# Nanobody design review: a Corynebacterium MmcQ/YjbR family DNA-binding protein

The target was an MmcQ/YjbR family DNA-binding protein from Corynebacterium.

Target sequence: MMDGSGIYAVARQRAGEMLGSQAQRPFGPDWEVFKVCGKVFLLLTAVTGQEQMIVKADPEDGQALRQQYPFIVPGYHMNKKHWVSVYPHGELQQQLIEELVTDSYRLVVEKLPRAQRPIYPEVLR

Starting nanobody, numbered sequentially rather than by an antibody scheme: QVQLVESGGGLVQAGGSLRLSCAASGFTDDDYWLYWYRQAPGKEREWVAAINIEDGKTEYADSVKGRFTISRDNAKNTVYLQMNSLKPEDTAVYYCYVLQDADYWGQGTQVTVSA

Predicted complex (target, then binder):
């Protein structure tokens, strides 16, 4: 079972492991935003009354996630085709959070100009 | 490339009105939120109002509800903030802001409300 503090702890840990990842609060204490080269890949907020993480997903994968999991919905205040929100739920496992954060990071990095992309050491593969 | 340009700021007496504009360009679809934020000297930037460009849904900070109205004209790619019953406490630089793949901030427009 994963509660709101558990989502935040797992998402922050995984995002912090991503090369070039920087956490910011660009518009106050209610939102924590993780970026790579200025591009957002993870948002954490509880402004809807419940903790959530918001991540980028390939549109087809995002659609499948929303169909499979009742706690995955279109991204709050983000483009609904490209972003999903993940809420606390008894079926939410740590591994799913980690995969979603990693996948979001990779989607963002692959759209960066090559000169700006983080260089992964071979050992991190 | 996303660009946001505010206009319409100025000096007004308490109880007066102003309308701010945010010209927004460079977006590929309408499924995004546009926000107004403000920052008074020595204070943190605070959220004021938001609108979803696609469906027109609006949200307001408690401090401005009933006095401010956010609206959009999609044909002109412009969002407005109508500010009525202005108070000295509304004095600030007002910014429009969009979060998509990155943070996009306008340059800001100064609103000064005199007693």

All structures and outcomes described here were computed, and none was measured in an experiment.

## D to Q at position 29

In the starting nanobody, D29 of CDR1 hydrogen-bonded to target N79. Predicted affinity fell when it became glutamine. Q29 made the same bond, so the contacts did not explain the drop.

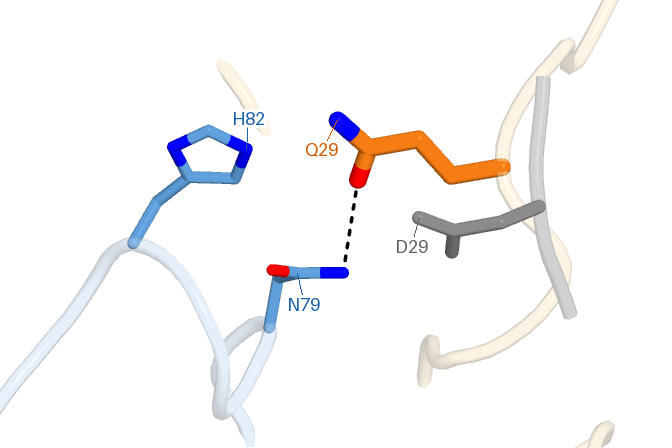
D (gray) to Q (orange) at binder position 29, with target N79 and H82 in blue. Throughout, dashed lines are the polar contacts of just the one model drawn; a bond that most other predictions lack is treated as absent in the text.

## L to I at position 99 and Q to L at position 100

This candidate changed neighbors in CDR3: L99, which rested against target F27, L43 and M78, and Q100, which grazed target M78 and W83. The pair lowered predicted affinity. I99 kept M78 but traded F27 and L43 for target V40, L100 stayed peripheral, and binder D29 lost its hydrogen bond. Isoleucine's branching near the backbone may have fitted poorly, though that change was never tried alone.

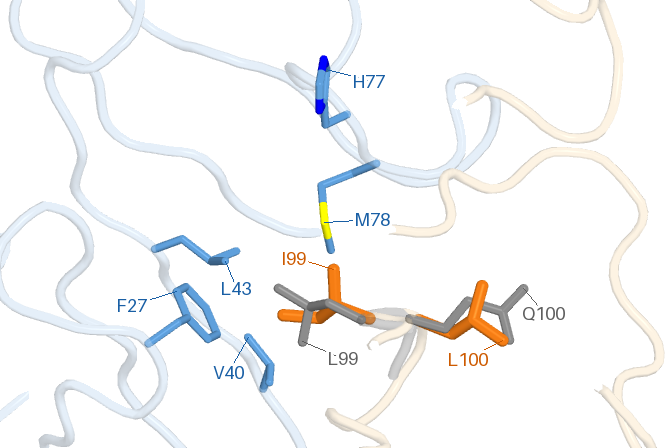
L to I at position 99 and Q to L at position 100, with target F27, V40, L43 and M78.

## D to L at position 103

Binder D103, in CDR3, formed a salt bridge with target K35. Leucine left predicted affinity about level and was not kept. It lay against target P26 instead, so a nonpolar contact may have offset the lost charge pair.

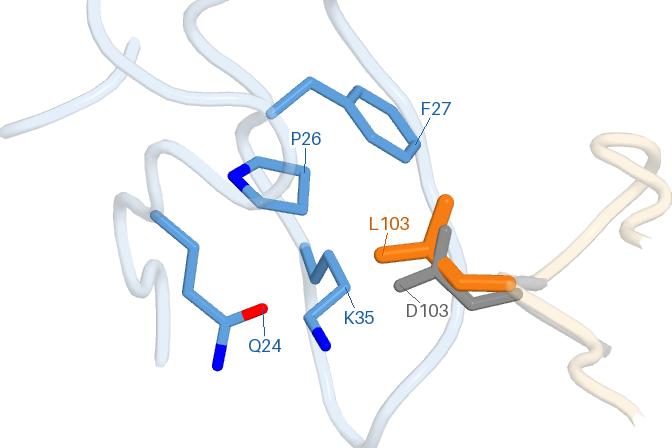
D to L at position 103, with target Q24, P26, F27 and K35.

## A to S at position 102

Binder A102 only brushed target G38, K39 and V40. With serine, predicted affinity hardly moved, and the parent sequence stood. S102 remained in faint contact with G38 and K39, suggesting that neither small side chain contributed much.

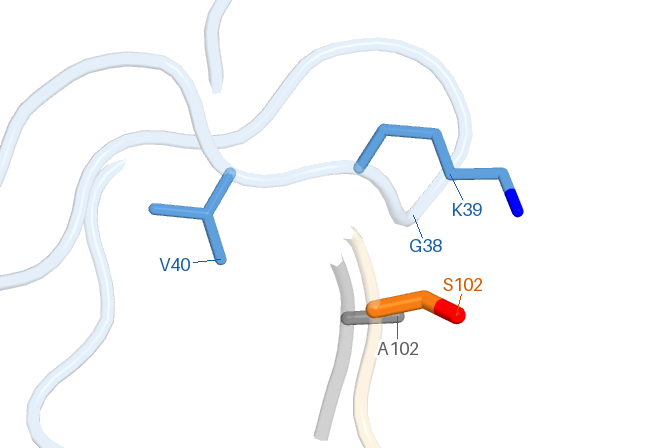
A to S at position 102, with target G38, K39 and V40.

## W to Y at position 33

W33 of CDR1 lay against target H77. Tyrosine in its place sent predicted affinity sharply down. Y33 still met H77, and binder Y35 gained a hydrogen bond to that residue's backbone, but binder D31 lost its salt bridge with target K80. The larger tryptophan ring may have covered the histidine better and helped position the loop.

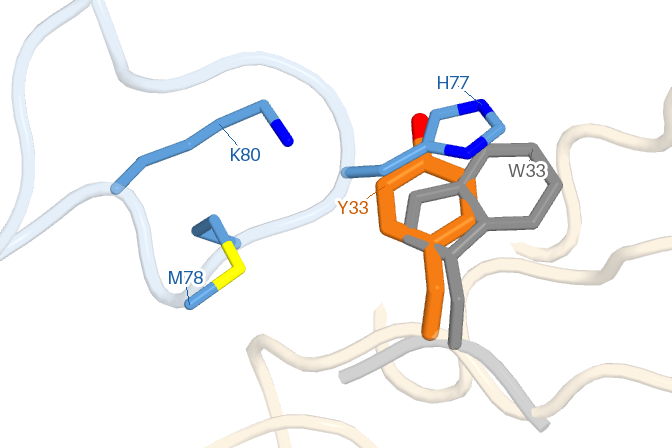
W to Y at position 33, with target H77, M78 and K80.

## Y to K at position 35

Binder Y35 leaned on target H77 and hydrogen-bonded to it. Predicted affinity rose with lysine, and this candidate became the parent sequence. Binder K35 kept both interactions, while binder L99 gained contact with target V40. A flexible chain may have reached the histidine more comfortably than a rigid ring.

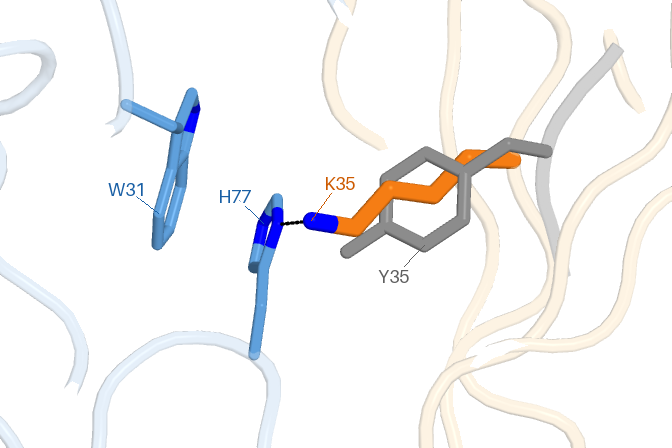
Y to K at binder position 35, with target W31 and H77.

## Y to D at position 97

Y97 of CDR3 sat against target F27. Changing it to aspartate caused a large fall in predicted affinity. D97 still touched F27, and binder L99 shifted from target V40 to F27. The likely cost was a carboxylate partly stripped of water beside a nonpolar ring.

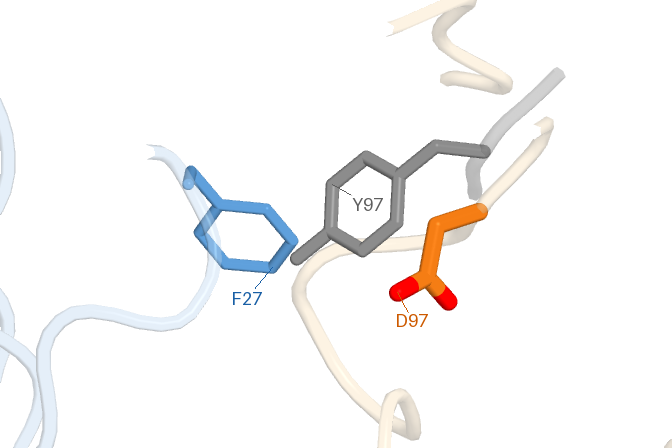
Y to D at position 97, with target F27.

## D to H at position 31 and D to E at position 103

Binder D31 met target N79 through close contact and a backbone hydrogen bond, and held target K80 by a salt bridge and a hydrogen bond to its backbone. Binder D103 paired with target K35. With both changed, predicted affinity fell steeply.

H31 retained N79 but let go of K80, whereas E103 kept its salt bridge and also lay along target K35. Hydrogen bonds from binder D29 to target N79 and from binder D101 to target V40 disappeared too. Losing K80 was a plausible cause, but this candidate did not separate the changes.

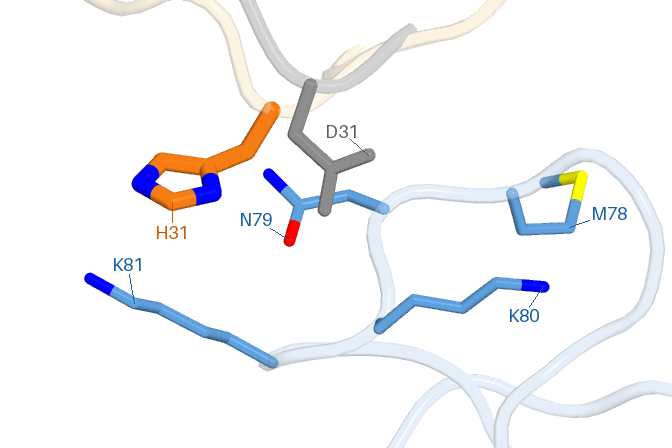
D to H at position 31, with target M78, N79, K80 and K81.

## Y to S at position 97 and D to E at position 103

In the parent sequence, Y97 contacted target F27 and D103 paired with target K35. Serine and glutamate together raised predicted affinity greatly, and both were carried forward.

S97 scarcely reached F27, but E103 spread across target P26 and F27 while keeping the salt bridge. Binder L99 also moved from target V40 to F27. The small serine may have made room for the longer acid, although neither change could be credited alone.

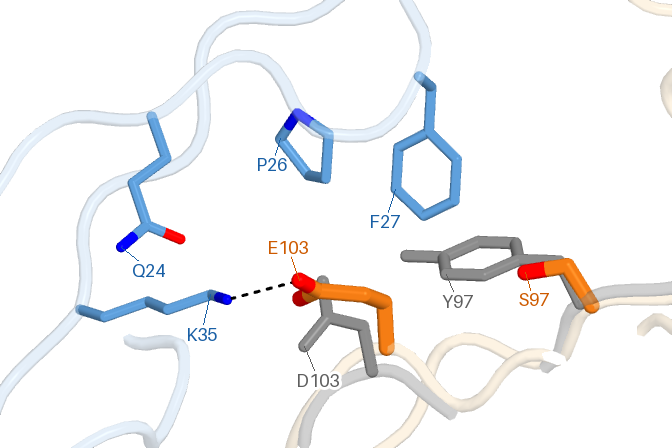
Y to S at position 97 and D to E at position 103, with target Q24, P26, F27 and K35.

## Q to L at position 100

Binder Q100 lay at the fringe of target M78 and W83. Leucine, this time on its own, lifted predicted affinity and joined the parent sequence. L100 only skimmed M78, while binder D29 lost its bond to target N79 and binder E44 its contact with target P29. These contacts offered no explanation for the gain.

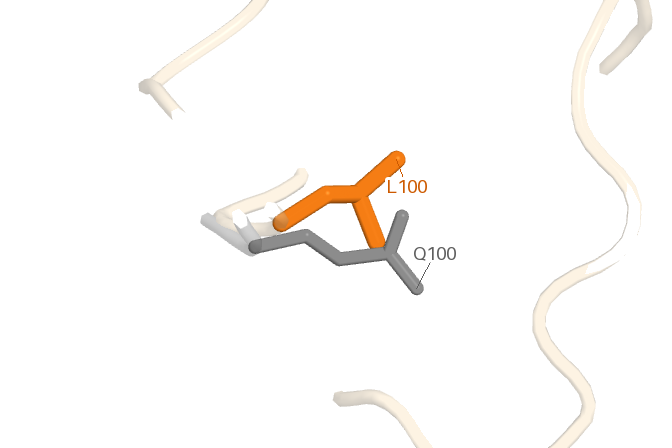
Q to L at position 100, with no target residue near enough to draw.

## K to Y at position 35

This candidate restored tyrosine where binder K35 touched and hydrogen-bonded to target H77. Predicted affinity dropped, so lysine stayed. Y35 made the same kinds of contact, but binder E59 no longer rested against target Y76 and H77. Lysine had now been favored in two backgrounds, perhaps partly for how it accommodated its neighbors.

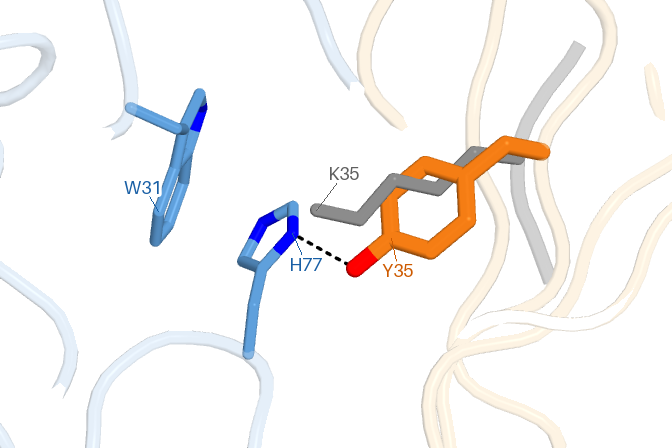
K to Y at binder position 35, with target W31 and H77.

## D to L at position 101

D101 of CDR3 lay along target K39, formed a salt bridge with it, and shared a backbone hydrogen bond with target V40. The change to leucine reduced predicted affinity. L101 preserved the backbone bond and touched target K39 and W83, and binder D55 gained a salt bridge with target K80. Those additions apparently did not repay the lost charge pairing with K39.

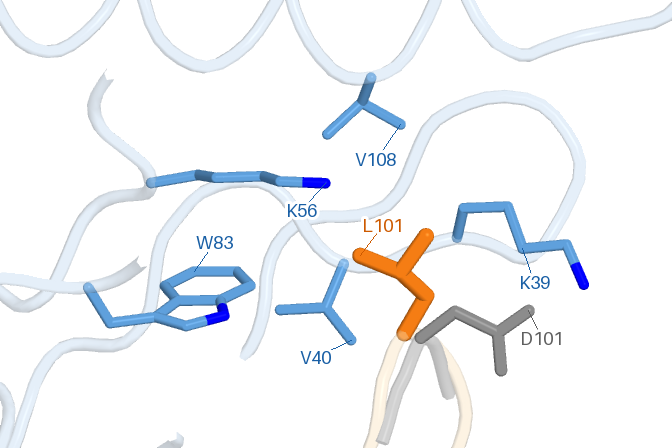
D to L at position 101, with target K39, V40, K56 and W83.

## D to H at position 31 and A to V at position 102

Binder D31 engaged target N79 and K80 as before, while A102 lightly touched target G38 and V40. Predicted affinity declined for this pair. H31 lost K80 and nearly all contact with N79, V102 merely grazed target K35, G38 and V40, and binder E44 regained target P29. Both candidates containing H31 had lost ground, which suggested that the aspartate mattered without isolating it.

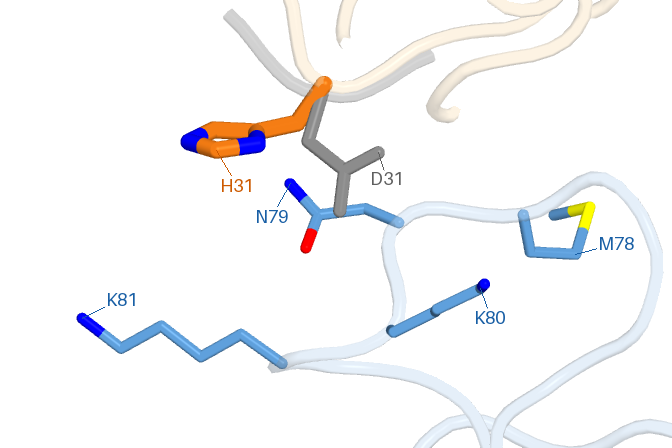
D to H at position 31, with target M78, N79, K80 and K81.

## E to D at position 54

E54 of CDR2 formed a salt bridge with target K80. Shortening it left predicted affinity essentially unchanged, and glutamate was retained. D54 kept the bridge and binder D55 also paired with K80, so the site seemed to accept either length of acid.

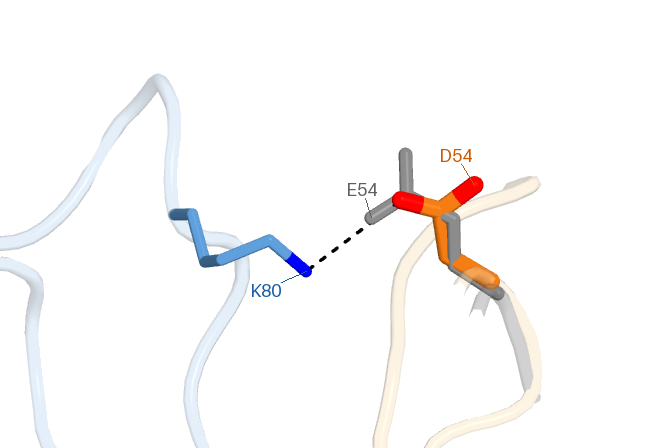
E to D at position 54, with target K80.

## E to Q at position 103

Binder E103 covered target P26 and F27 and paired with target K35. Predicted affinity fell sharply with glutamine. Q103 held on to F27 alone. Because the side chains are similar in size, the charge probably both supplied the salt bridge and held the chain against P26.

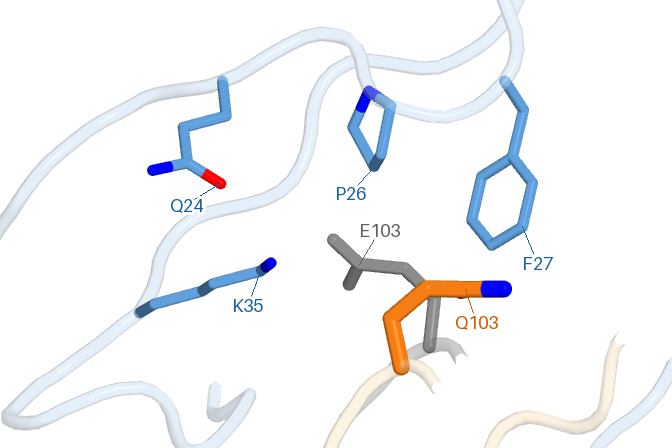
E to Q at position 103, with target Q24, P26, F27 and K35.

## D to F at position 101

Phenylalanine replaced binder D101, the partner of target K39 and of the V40 backbone. The result was lower predicted affinity. F101 kept the backbone bond and reached target K56 and W83, but left K39. As with leucine, added nonpolar contact seemed a poor exchange for the salt bridge.

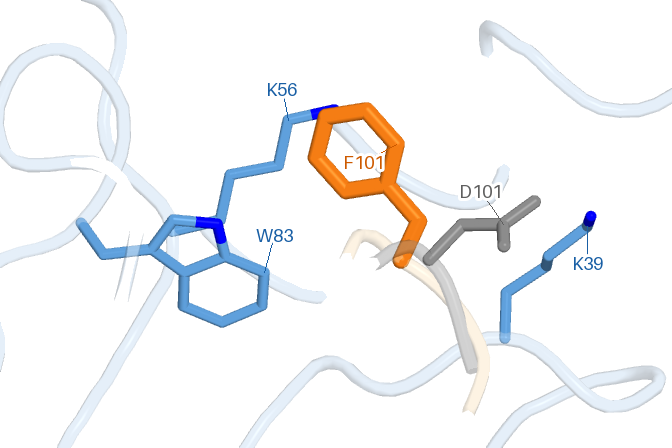
D to F at position 101, with target K39, K56 and W83.

## K to Y at position 35 and E to L at position 103

Binder K35 contacted target H77, and binder E103 engaged target P26, F27 and K35. Replacing both brought a large drop in predicted affinity. Y35 kept the H77 contacts and L103 still covered P26 and F27, but the salt bridge was gone. Binder E59 also stopped resting on target Y76, and binder W105 on F27. Y35 alone had cost less, so losing the glutamate probably deepened the fall.

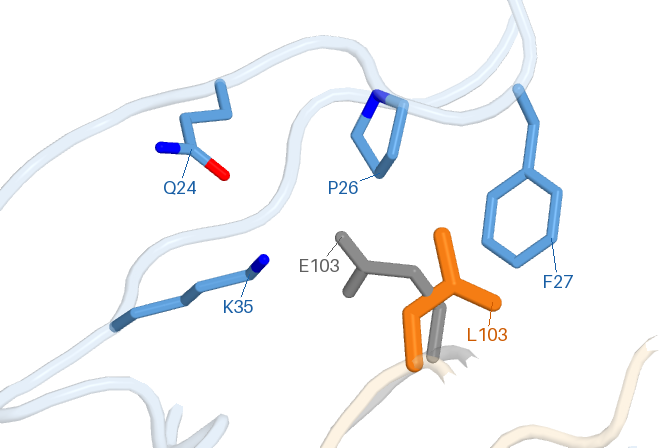
E to L at position 103, with target Q24, P26, F27 and K35.

## The final design

The best design combined Y to K at position 35, Y to S at position 97, Q to L at position 100 and D to E at position 103. Its predicted affinity was far above that of the starting nanobody, and its interface was modelled with confidence.

Final sequence: QVQLVESGGGLVQAGGSLRLSCAASGFTDDDYWLKWYRQAPGKEREWVAAINIEDGKTEYADSVKGRFTISRDNAKNTVYLQMNSLKPEDTAVYYCSVLLDAEYWGQGTQVTVSA

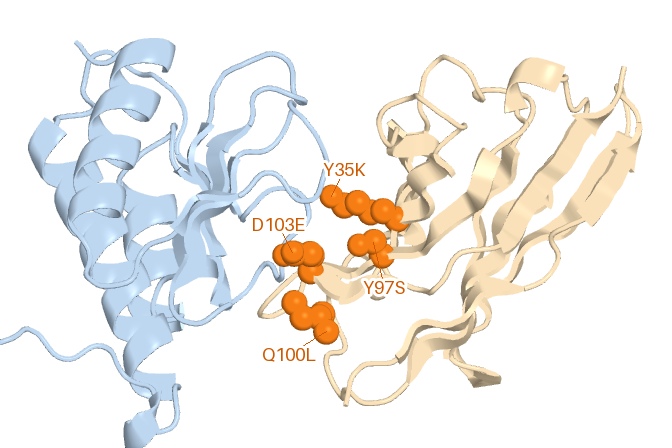
The final complex, with the target pale blue, the binder pale orange and side chains that differ from the start as orange spheres.

## What the predictions favored

The predictions favored binder acids facing the target's lysines: D31 and E54 at K80, D101 at K39, and E103 at K35. Position 54 accepted either acid. Position 103 did best as glutamate, alongside serine at 97, where it combined a salt bridge with contact on target P26 and F27.

Around target H77, the preferred binder residues were the broad aromatic W33 and the flexible K35, with E59 hydrogen-bonding to target Y76 and H77. Binder Y37, L99 and W105 provided nonpolar cover for target F27, although Y37, W105 and E59 were never varied. Leucine was preferred at binder position 100 for no evident structural reason.

The predictions argued against neutral replacements for E103, hydrophobic replacements for D101, aspartate at 97, tyrosine at 33 or 35, and glutamine at 29. Histidine at 31 and isoleucine at 99 also looked unfavorable, though only in paired changes. Overall, added nonpolar contact accompanied higher predicted affinity only when the existing salt bridges survived.